The target is large ribosomal subunit protein uL6, from eukaryotes: MIKGVTKGFQYKMRAVYAHFPINCVINPEGTQVEIRNFLGEKYIRKVEMAEGVKISTSTKQKDELILEGNDLEAVSQSAASVQQSTTVKKKDIRKFLDGIYVSEKTTVIQED

The starting binder is a nanobody: EVQLVESGGGLVQAGGSLRLSCVASGITLGDYNTAWYRQPPGNERDWVATIYDDETDYADSVKGRFTVSRDNAKNTLYLQMNSLEPEDTATYYCWDQRNKIWGQGTLVTVSS

Folding the sequences together gives this model.
Amino acid sequence: MIKGVTKGFQYKMRAVYAHFPINCVINPEGTQVEIRNFLGEKYIRKVEMAEGVKISTSTKQKDELILEGNDLEAVSQSAASVQQSTTVKKKDIRKFLDGIYVSEKTTVIQED
Amino acid sequence: EVQLVESGGGLVQAGGSLRLSCVASGITLGDYNTAWYRQPPGNERDWVATIYDDETDYADSVKGRFTVSRDNAKNTLYLQMNSLEPEDTATYYCWDQRNKIWGQGTLVTVSS
Repeated sequence: MIKGVTKGFQYKMRAVYAHFPINCVINPEGTQVEIRNFLGEKYIRKVEMAEGVKISTSTKQKDELILEGNDLEAVSQSAASVQQSTTVKKKDIRKFLDGIYVSEKTTVIQED
Repeated sequence: EVQLVESGGGLVQAGGSLRLSCVASGITLGDYNTAWYRQPPGNERDWVATIYDDETDYADSVKGRFTVSRDNAKNTLYLQMNSLEPEDTATYYCWDQRNKIWGQGTLVTVSS
């Protein structure tokens, strides 16, 4: 058992859209994201991060979200919730693959 | 360097109006989500209003009384506060989602 070492996990996600830019509004605590303008809809999709998970907008890449936490399952679950919030259930004939998708998964080792 | 500087706070009687300003440097406000938050004395910060892609959203407690707007030529975010109530007494903060920065805050005191 290695004391004083904590694993951090980071998922990067990318918003993909053809005509309606997806706008992600994130609270300052990084605990909730609102997904707006998905396929031009006025309906707002609200996704809560799991305990210990923070979401933010990338400063380097447009349309990129970063999810971070010390519990892999929590980070993975939060990313899945974001991705599933933009899943088109049926009948949408446009088939543009619009959505928010995981693009990168990284493990970061942190010392106490 | 990215900075947000709020101004326009002060003492006002109930029923009065104030207009707050948030001047940004180092970023262009018109491209990204910015918001107003407020922190009543002894309490946590509460969301007030968000402006994104020329759309606005408001907390229920301020709808119809407050208006958020933006002047891109001056790189300035505004909060017009009308029909002020003592419960609106707080330090008001500007928040930029992309850079995850706060302004210093401007105090609004609403007296009975």

The site consists of target strand residues N23 to I26, R36, S56 and T57, with loop residues N27, P28, S58 and T59. Numbering runs sequentially along each chain and follows no antibody scheme. All structures and binding effects here come from computation rather than measurement.

At the start, binder N33 in CDR1 hydrogen-bonds to target N23 and the backbone of C24. CDR2 faces target R36, while CDR3 lies along C24 to I26 and reaches S56 and T59. Binder Y37, W95 and W102 gather around target P28. Each variant is compared with the reference, meaning the best design so far.

The T34M swap in CDR1 seems to help predicted binding. Neither threonine nor methionine keeps a steady contact with the target here, so the contacts do not explain the gain. The larger hydrophobic side chain might support the binder's own fold next to N33. M34 joins the reference.

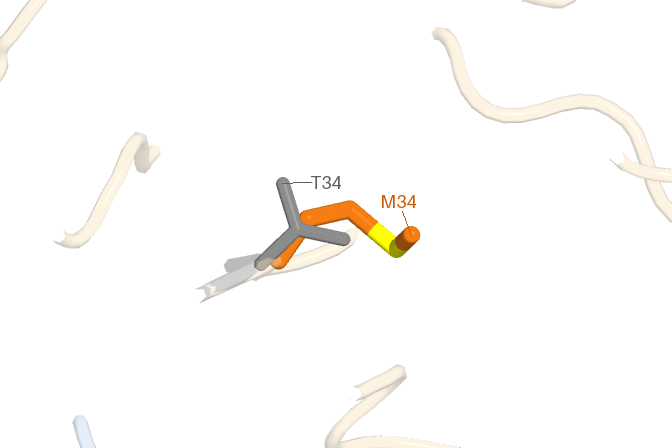
T34M, with no target residue near enough to draw; in the close-ups, old side chains are gray, new ones orange and target residues blue. Only one of the repeated predictions is pictured each time, with dashes for its possible hydrogen bonds; the text counts only contacts that most of the models share.

K100R, in CDR3, seems not to matter for predicted binding. Arginine rests against target S56 as lysine does, and both are long, flexible and positively charged. Elsewhere, binder D57 comes near the like charge of target E34, with no evident net cost. The reference keeps K100.

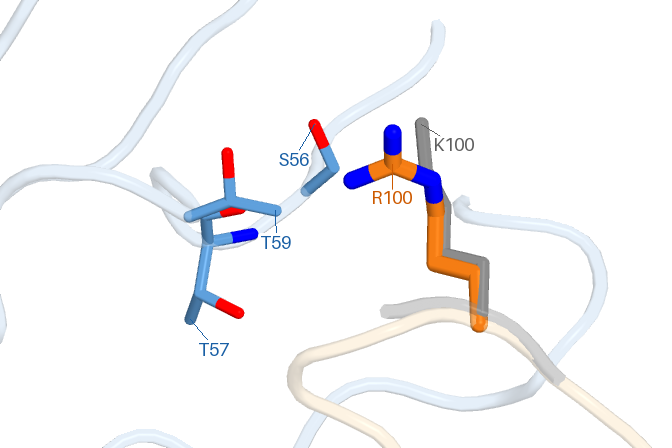
K100R beside target S56, T57 and T59.

For the Y52D variant, predicted binding deteriorates sharply. In the reference, this CDR2 tyrosine lies against target N23, V25 and R36 and hydrogen-bonds to R36. With aspartate, the binder can no longer be placed confidently. An acid near an arginine looks attractive, but this short side chain probably cannot replace the ring's reach and broad surface.

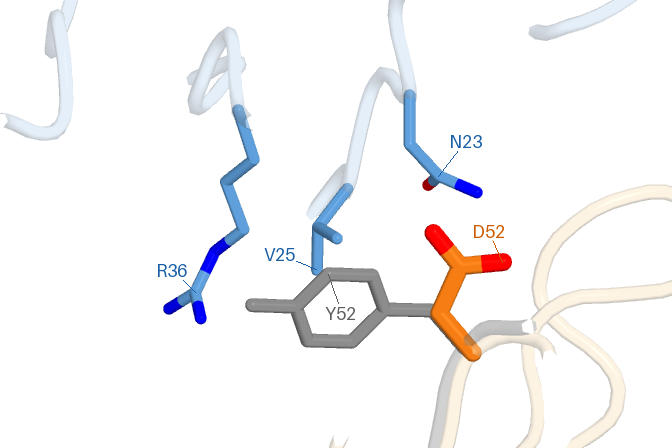
Y52D laid onto the earlier design's pose, with target N23, V25 and R36.

Taken alone, D57N is predicted to bind much less tightly than the reference. Binder D57, in CDR2, sits against target R36 and forms a salt bridge with it, whereas the variant has no dependable pose. Asparagine is nearly the same size but neutral, which points to the negative charge as the important feature.

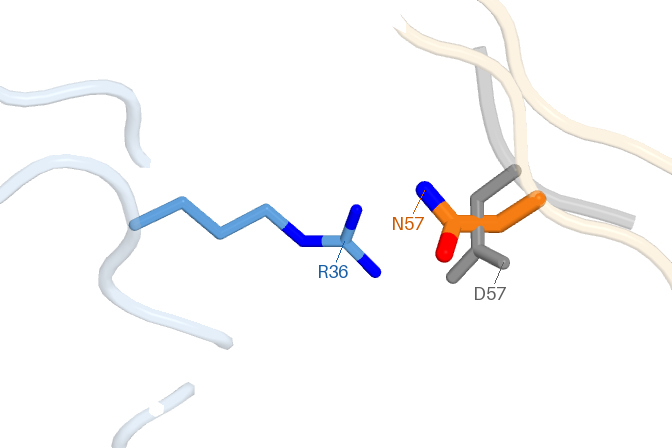
D57N beside target R36.

In the modelled complex, T50K is a strongly affinity-reducing change. The threonine, in CDR2, only grazes target V25, and the lysine variant's position on the target is uncertain. A long, charged side chain may be hard to accommodate beside a hydrophobic valine and near positive R36. Even a lightly engaged position can restrict what fits.

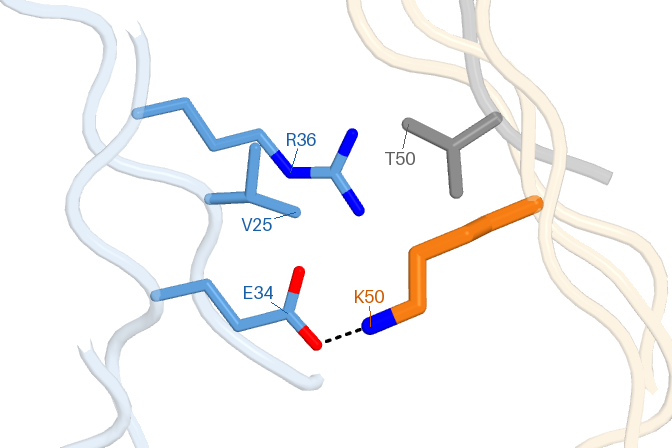
T50K with target V25, E34 and R36.

The R98D swap seems to hurt predicted binding badly. This CDR3 arginine leans on target T59 and hydrogen-bonds to its backbone, but with aspartate no reliable complex emerges. The swap both shortens the side chain and reverses its charge, so lost reach and altered electrostatics cannot be separated.

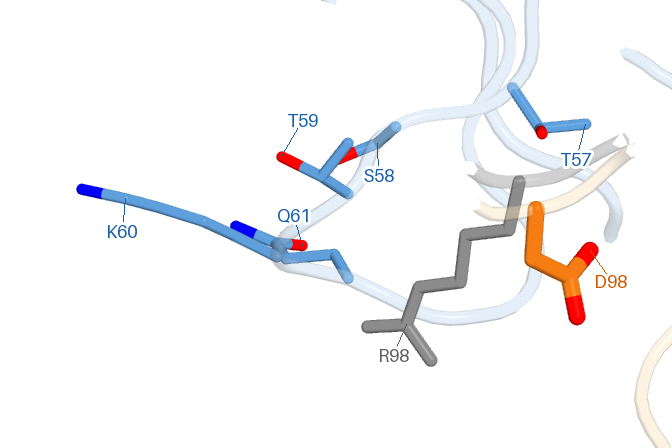
R98D laid onto the earlier design's pose, with target T57, S58, T59, K60 and Q61.

K100L looks very harmful to computed binding. Lysine's contact with target S56 gives way to a binding mode too uncertain to interpret. Leucine is shorter, branched and uncharged. Since arginine is tolerated, the position probably needs length, positive charge or both, beyond a hydrocarbon surface.

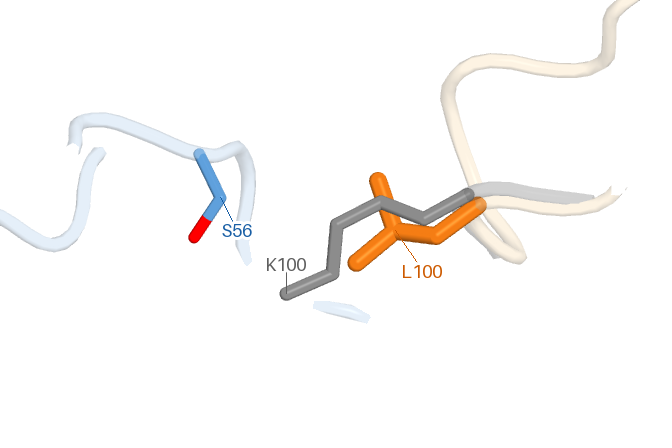
K100L laid onto the earlier design's pose, with target S56.

For the K100H variant, modelled binding falls off steeply. Where lysine reaches target S56, histidine leaves the binder without a convincing placement. Histidine can hydrogen-bond, but it is compact and mostly neutral at physiological pH, so polarity alone appears insufficient.

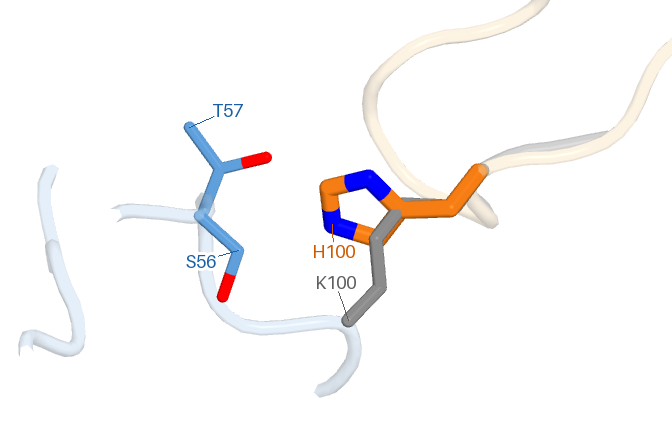
K100H laid onto the earlier design's pose, with target S56 and T57.

On its own, D53Y is expected to bind less tightly than the reference. The CDR2 aspartate hydrogen-bonds to target N23, whereas tyrosine merely brushes target K62. Next door, binder Y52 loses its packing on V25 and R36 and its hydrogen bond to R36, although binder T50 settles against V25. The bulky ring apparently costs a polar contact and disturbs its neighbor as well.

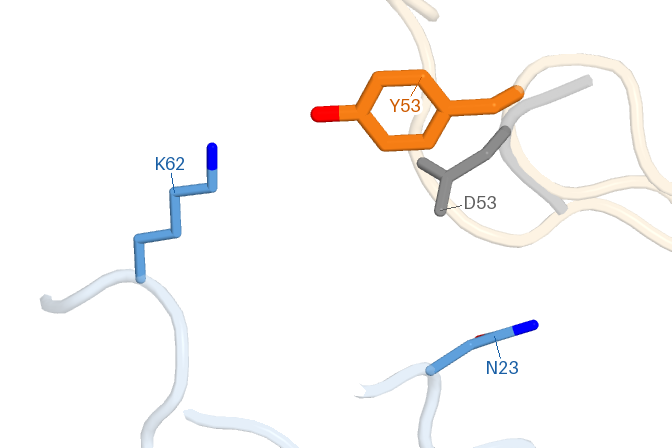
D53Y with target N23 and K62.

D53V is, by prediction, a strongly affinity-reducing change. Valine's side chain cannot make aspartate's hydrogen bond to target N23, and the variant finds no trustworthy pose. Valine is much smaller than tyrosine yet fares worse, so bulk cannot be the whole explanation. Giving up the acidic hydrogen-bond acceptor is a plausible cost common to both.

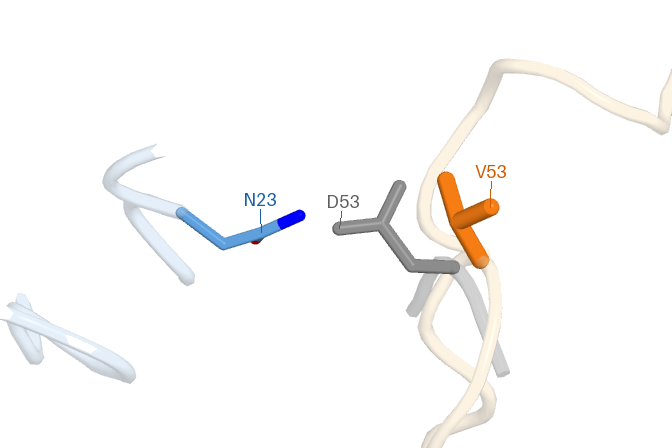
D53V laid onto the earlier design's pose, with target N23.

The N99Y swap in CDR3 seems to improve predicted binding. Asparagine hardly reaches target T59, while tyrosine lies against it. An aromatic ring offers a broad face to threonine's methyl group, and that fuller contact may account for the gain. The reference now carries T34M/N99Y.

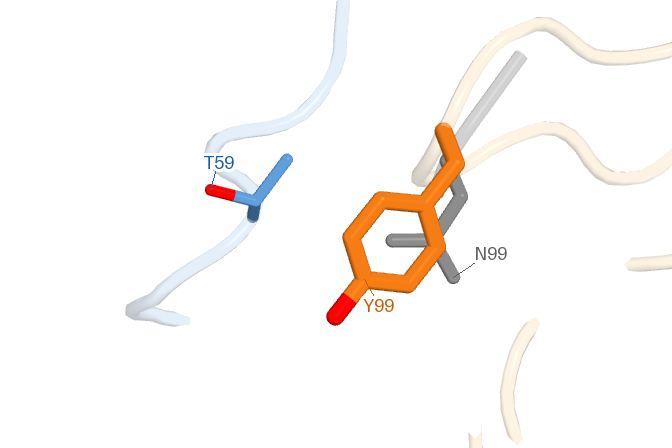
N99Y beside target T59.

W95M appears to do severe damage to computed binding. Tryptophan, at the base of CDR3, packs against target P28, and with methionine the complex is no longer well defined. Proline rings sit favorably on aromatic faces. Methionine is hydrophobic too, but presumably cannot supply the same wide, rigid platform.

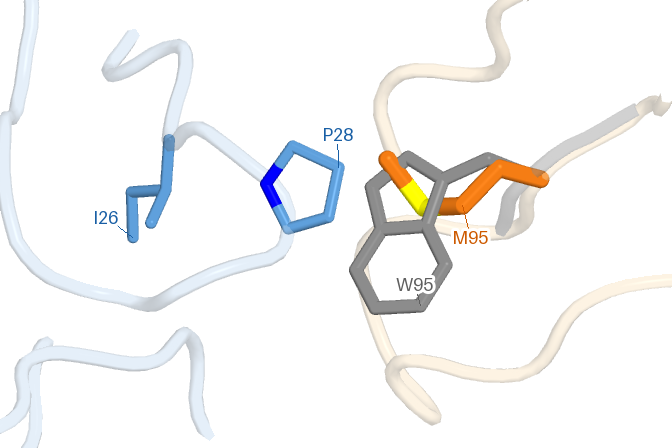
W95M laid onto the earlier design's pose, with target I26 and P28.

For the W95Y variant, predicted binding drops a long way. Tryptophan's contact with target P28 is again replaced by an unreliable pose, even though the side chain remains aromatic. Read together with methionine, this suggests that the size and shape of the fused indole ring matter.

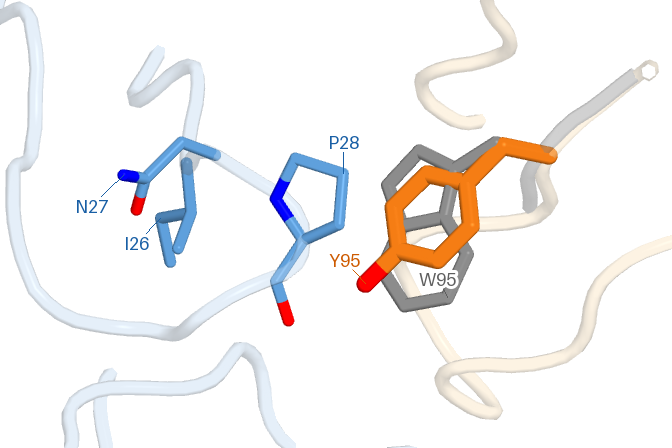
W95Y laid onto the earlier design's pose, with target I26, N27 and P28.

Taken alone, Y32N may well bind more tightly than the reference, according to the prediction. The CDR1 tyrosine rests on target K62, while asparagine has no lasting target contact. Binder D57 also stops packing against target R36, though their salt bridge remains. Lost contacts do not explain a gain; perhaps the smaller residue lets the loop sit more comfortably. The reference becomes Y32N/T34M/N99Y.

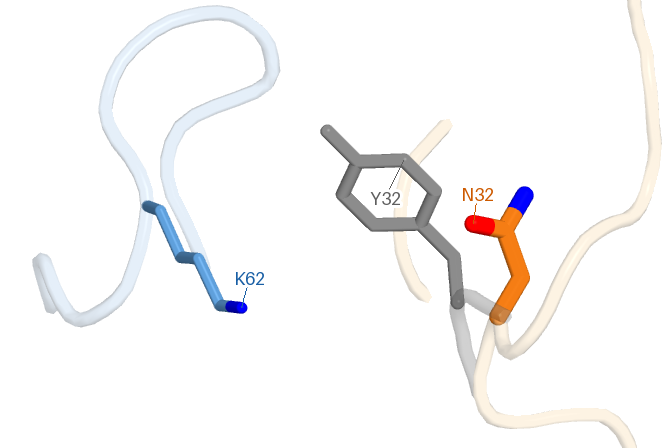
Y32N with target K62.

In the modelled complex, K100Y is a heavily affinity-reducing change. Lysine lies against target S56, but the tyrosine variant cannot be positioned with confidence. A large side chain is evidently not enough. Of the replacements tried here, only arginine holds up, consistent with a preference for a flexible chain ending in a positive charge.

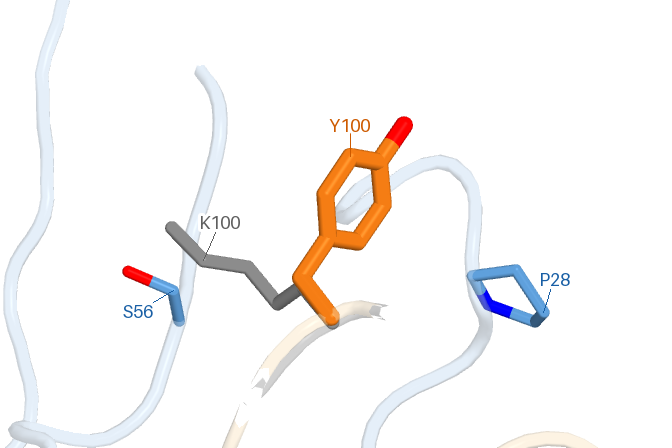
K100Y laid onto the earlier design's pose, with target P28 and S56.

The Y99G swap seems to hurt predicted binding greatly. In the current reference, tyrosine only skims target T59, and glycine makes no consistent contact. So light a touch hardly explains so large a loss. Glycine may also loosen CDR3 between R98 and K100, whereas asparagine and tyrosine both restrict the backbone more.

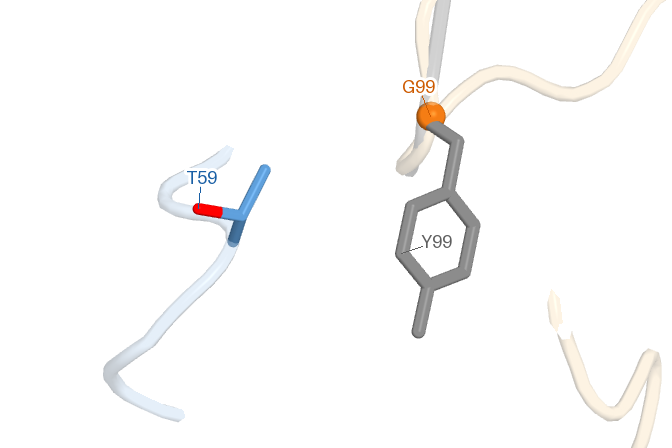
Y99G beside target T59.

Y52D, now made on the updated reference, again looks very damaging to computed binding. Tyrosine still covers target N23, V25 and R36 and hydrogen-bonds to R36, and aspartate again leaves the pose unresolved. The swaps adopted in between apparently do not relieve the dependence on this tyrosine.

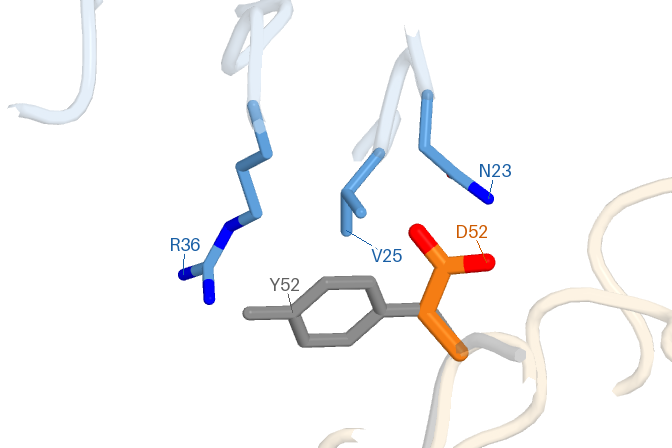
Y52D laid onto the earlier design's pose, showing target N23, V25 and R36.

For the Q97F variant, modelled binding deteriorates drastically. This CDR3 glutamine hydrogen-bonds to the backbone of target C24 and I26 while nestling against V25 and I26. With phenylalanine, no credible placement is found. The hydrophobic neighbors might seem to invite a ring, but an exposed strand backbone needs polar partners, which a glutamine amide can provide and a phenyl ring cannot.

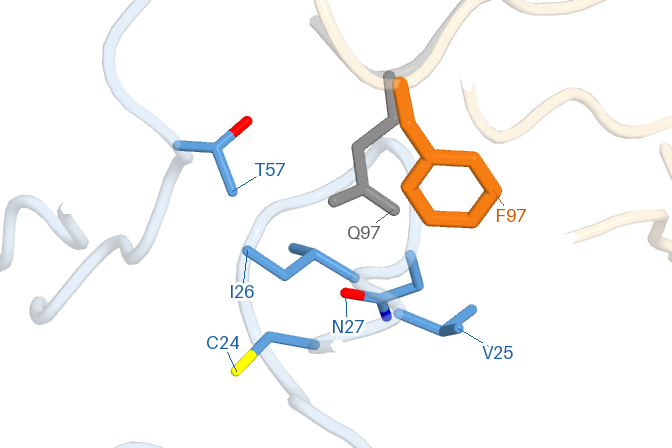
Q97F laid onto the earlier design's pose, with target C24, V25, I26, N27 and T57.

The best design overall is Y32N/T34M/N99Y, which has a confidently modelled interface and is predicted to bind far better than the starting nanobody: EVQLVESGGGLVQAGGSLRLSCVASGITLGDNNMAWYRQPPGNERDWVATIYDDETDYADSVKGRFTVSRDNAKNTLYLQMNSLEPEDTATYYCWDQRYKIWGQGTLVTVSS

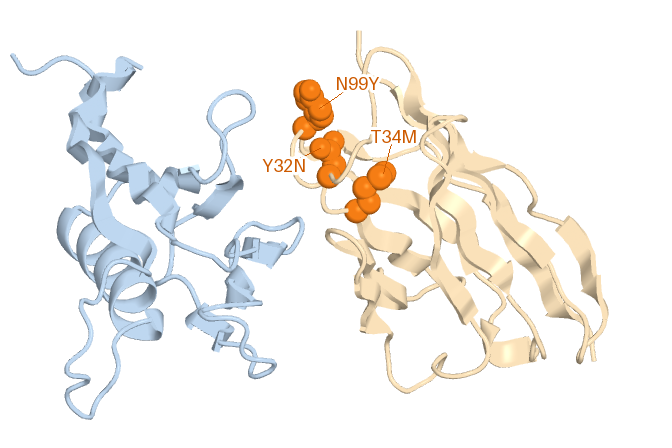
The whole final complex, with the target in pale blue, the binder in pale orange and the side chains that differ from the start as orange spheres.

For this target, the predictions favor polar partners along the N23 to I26 strand: binder Q97 for the backbone of C24 and I26, D53 for N23, and N33 for N23 and the C24 backbone. They favor a tyrosine at binder 52 spanning N23, V25 and R36, and a negative charge at 57 to pair with R36. Target P28 is best served by tryptophan at 95, alongside framework Y37 and W102, although those residues and N33 are never varied. Toward target T59 and S56, the preference is for arginine at binder 98 and lysine or arginine at 100.

The predicted gains come from outside these main contacts, with asparagine at binder 32, methionine at 34 and tyrosine at 99. The predictions argue against shrinking Y52 or W95, neutralizing D57, reversing the charge of R98, or trading D53 or Q97 for hydrophobic side chains. They also disfavor lysine at 50, glycine at 99 and uncharged residues at 100.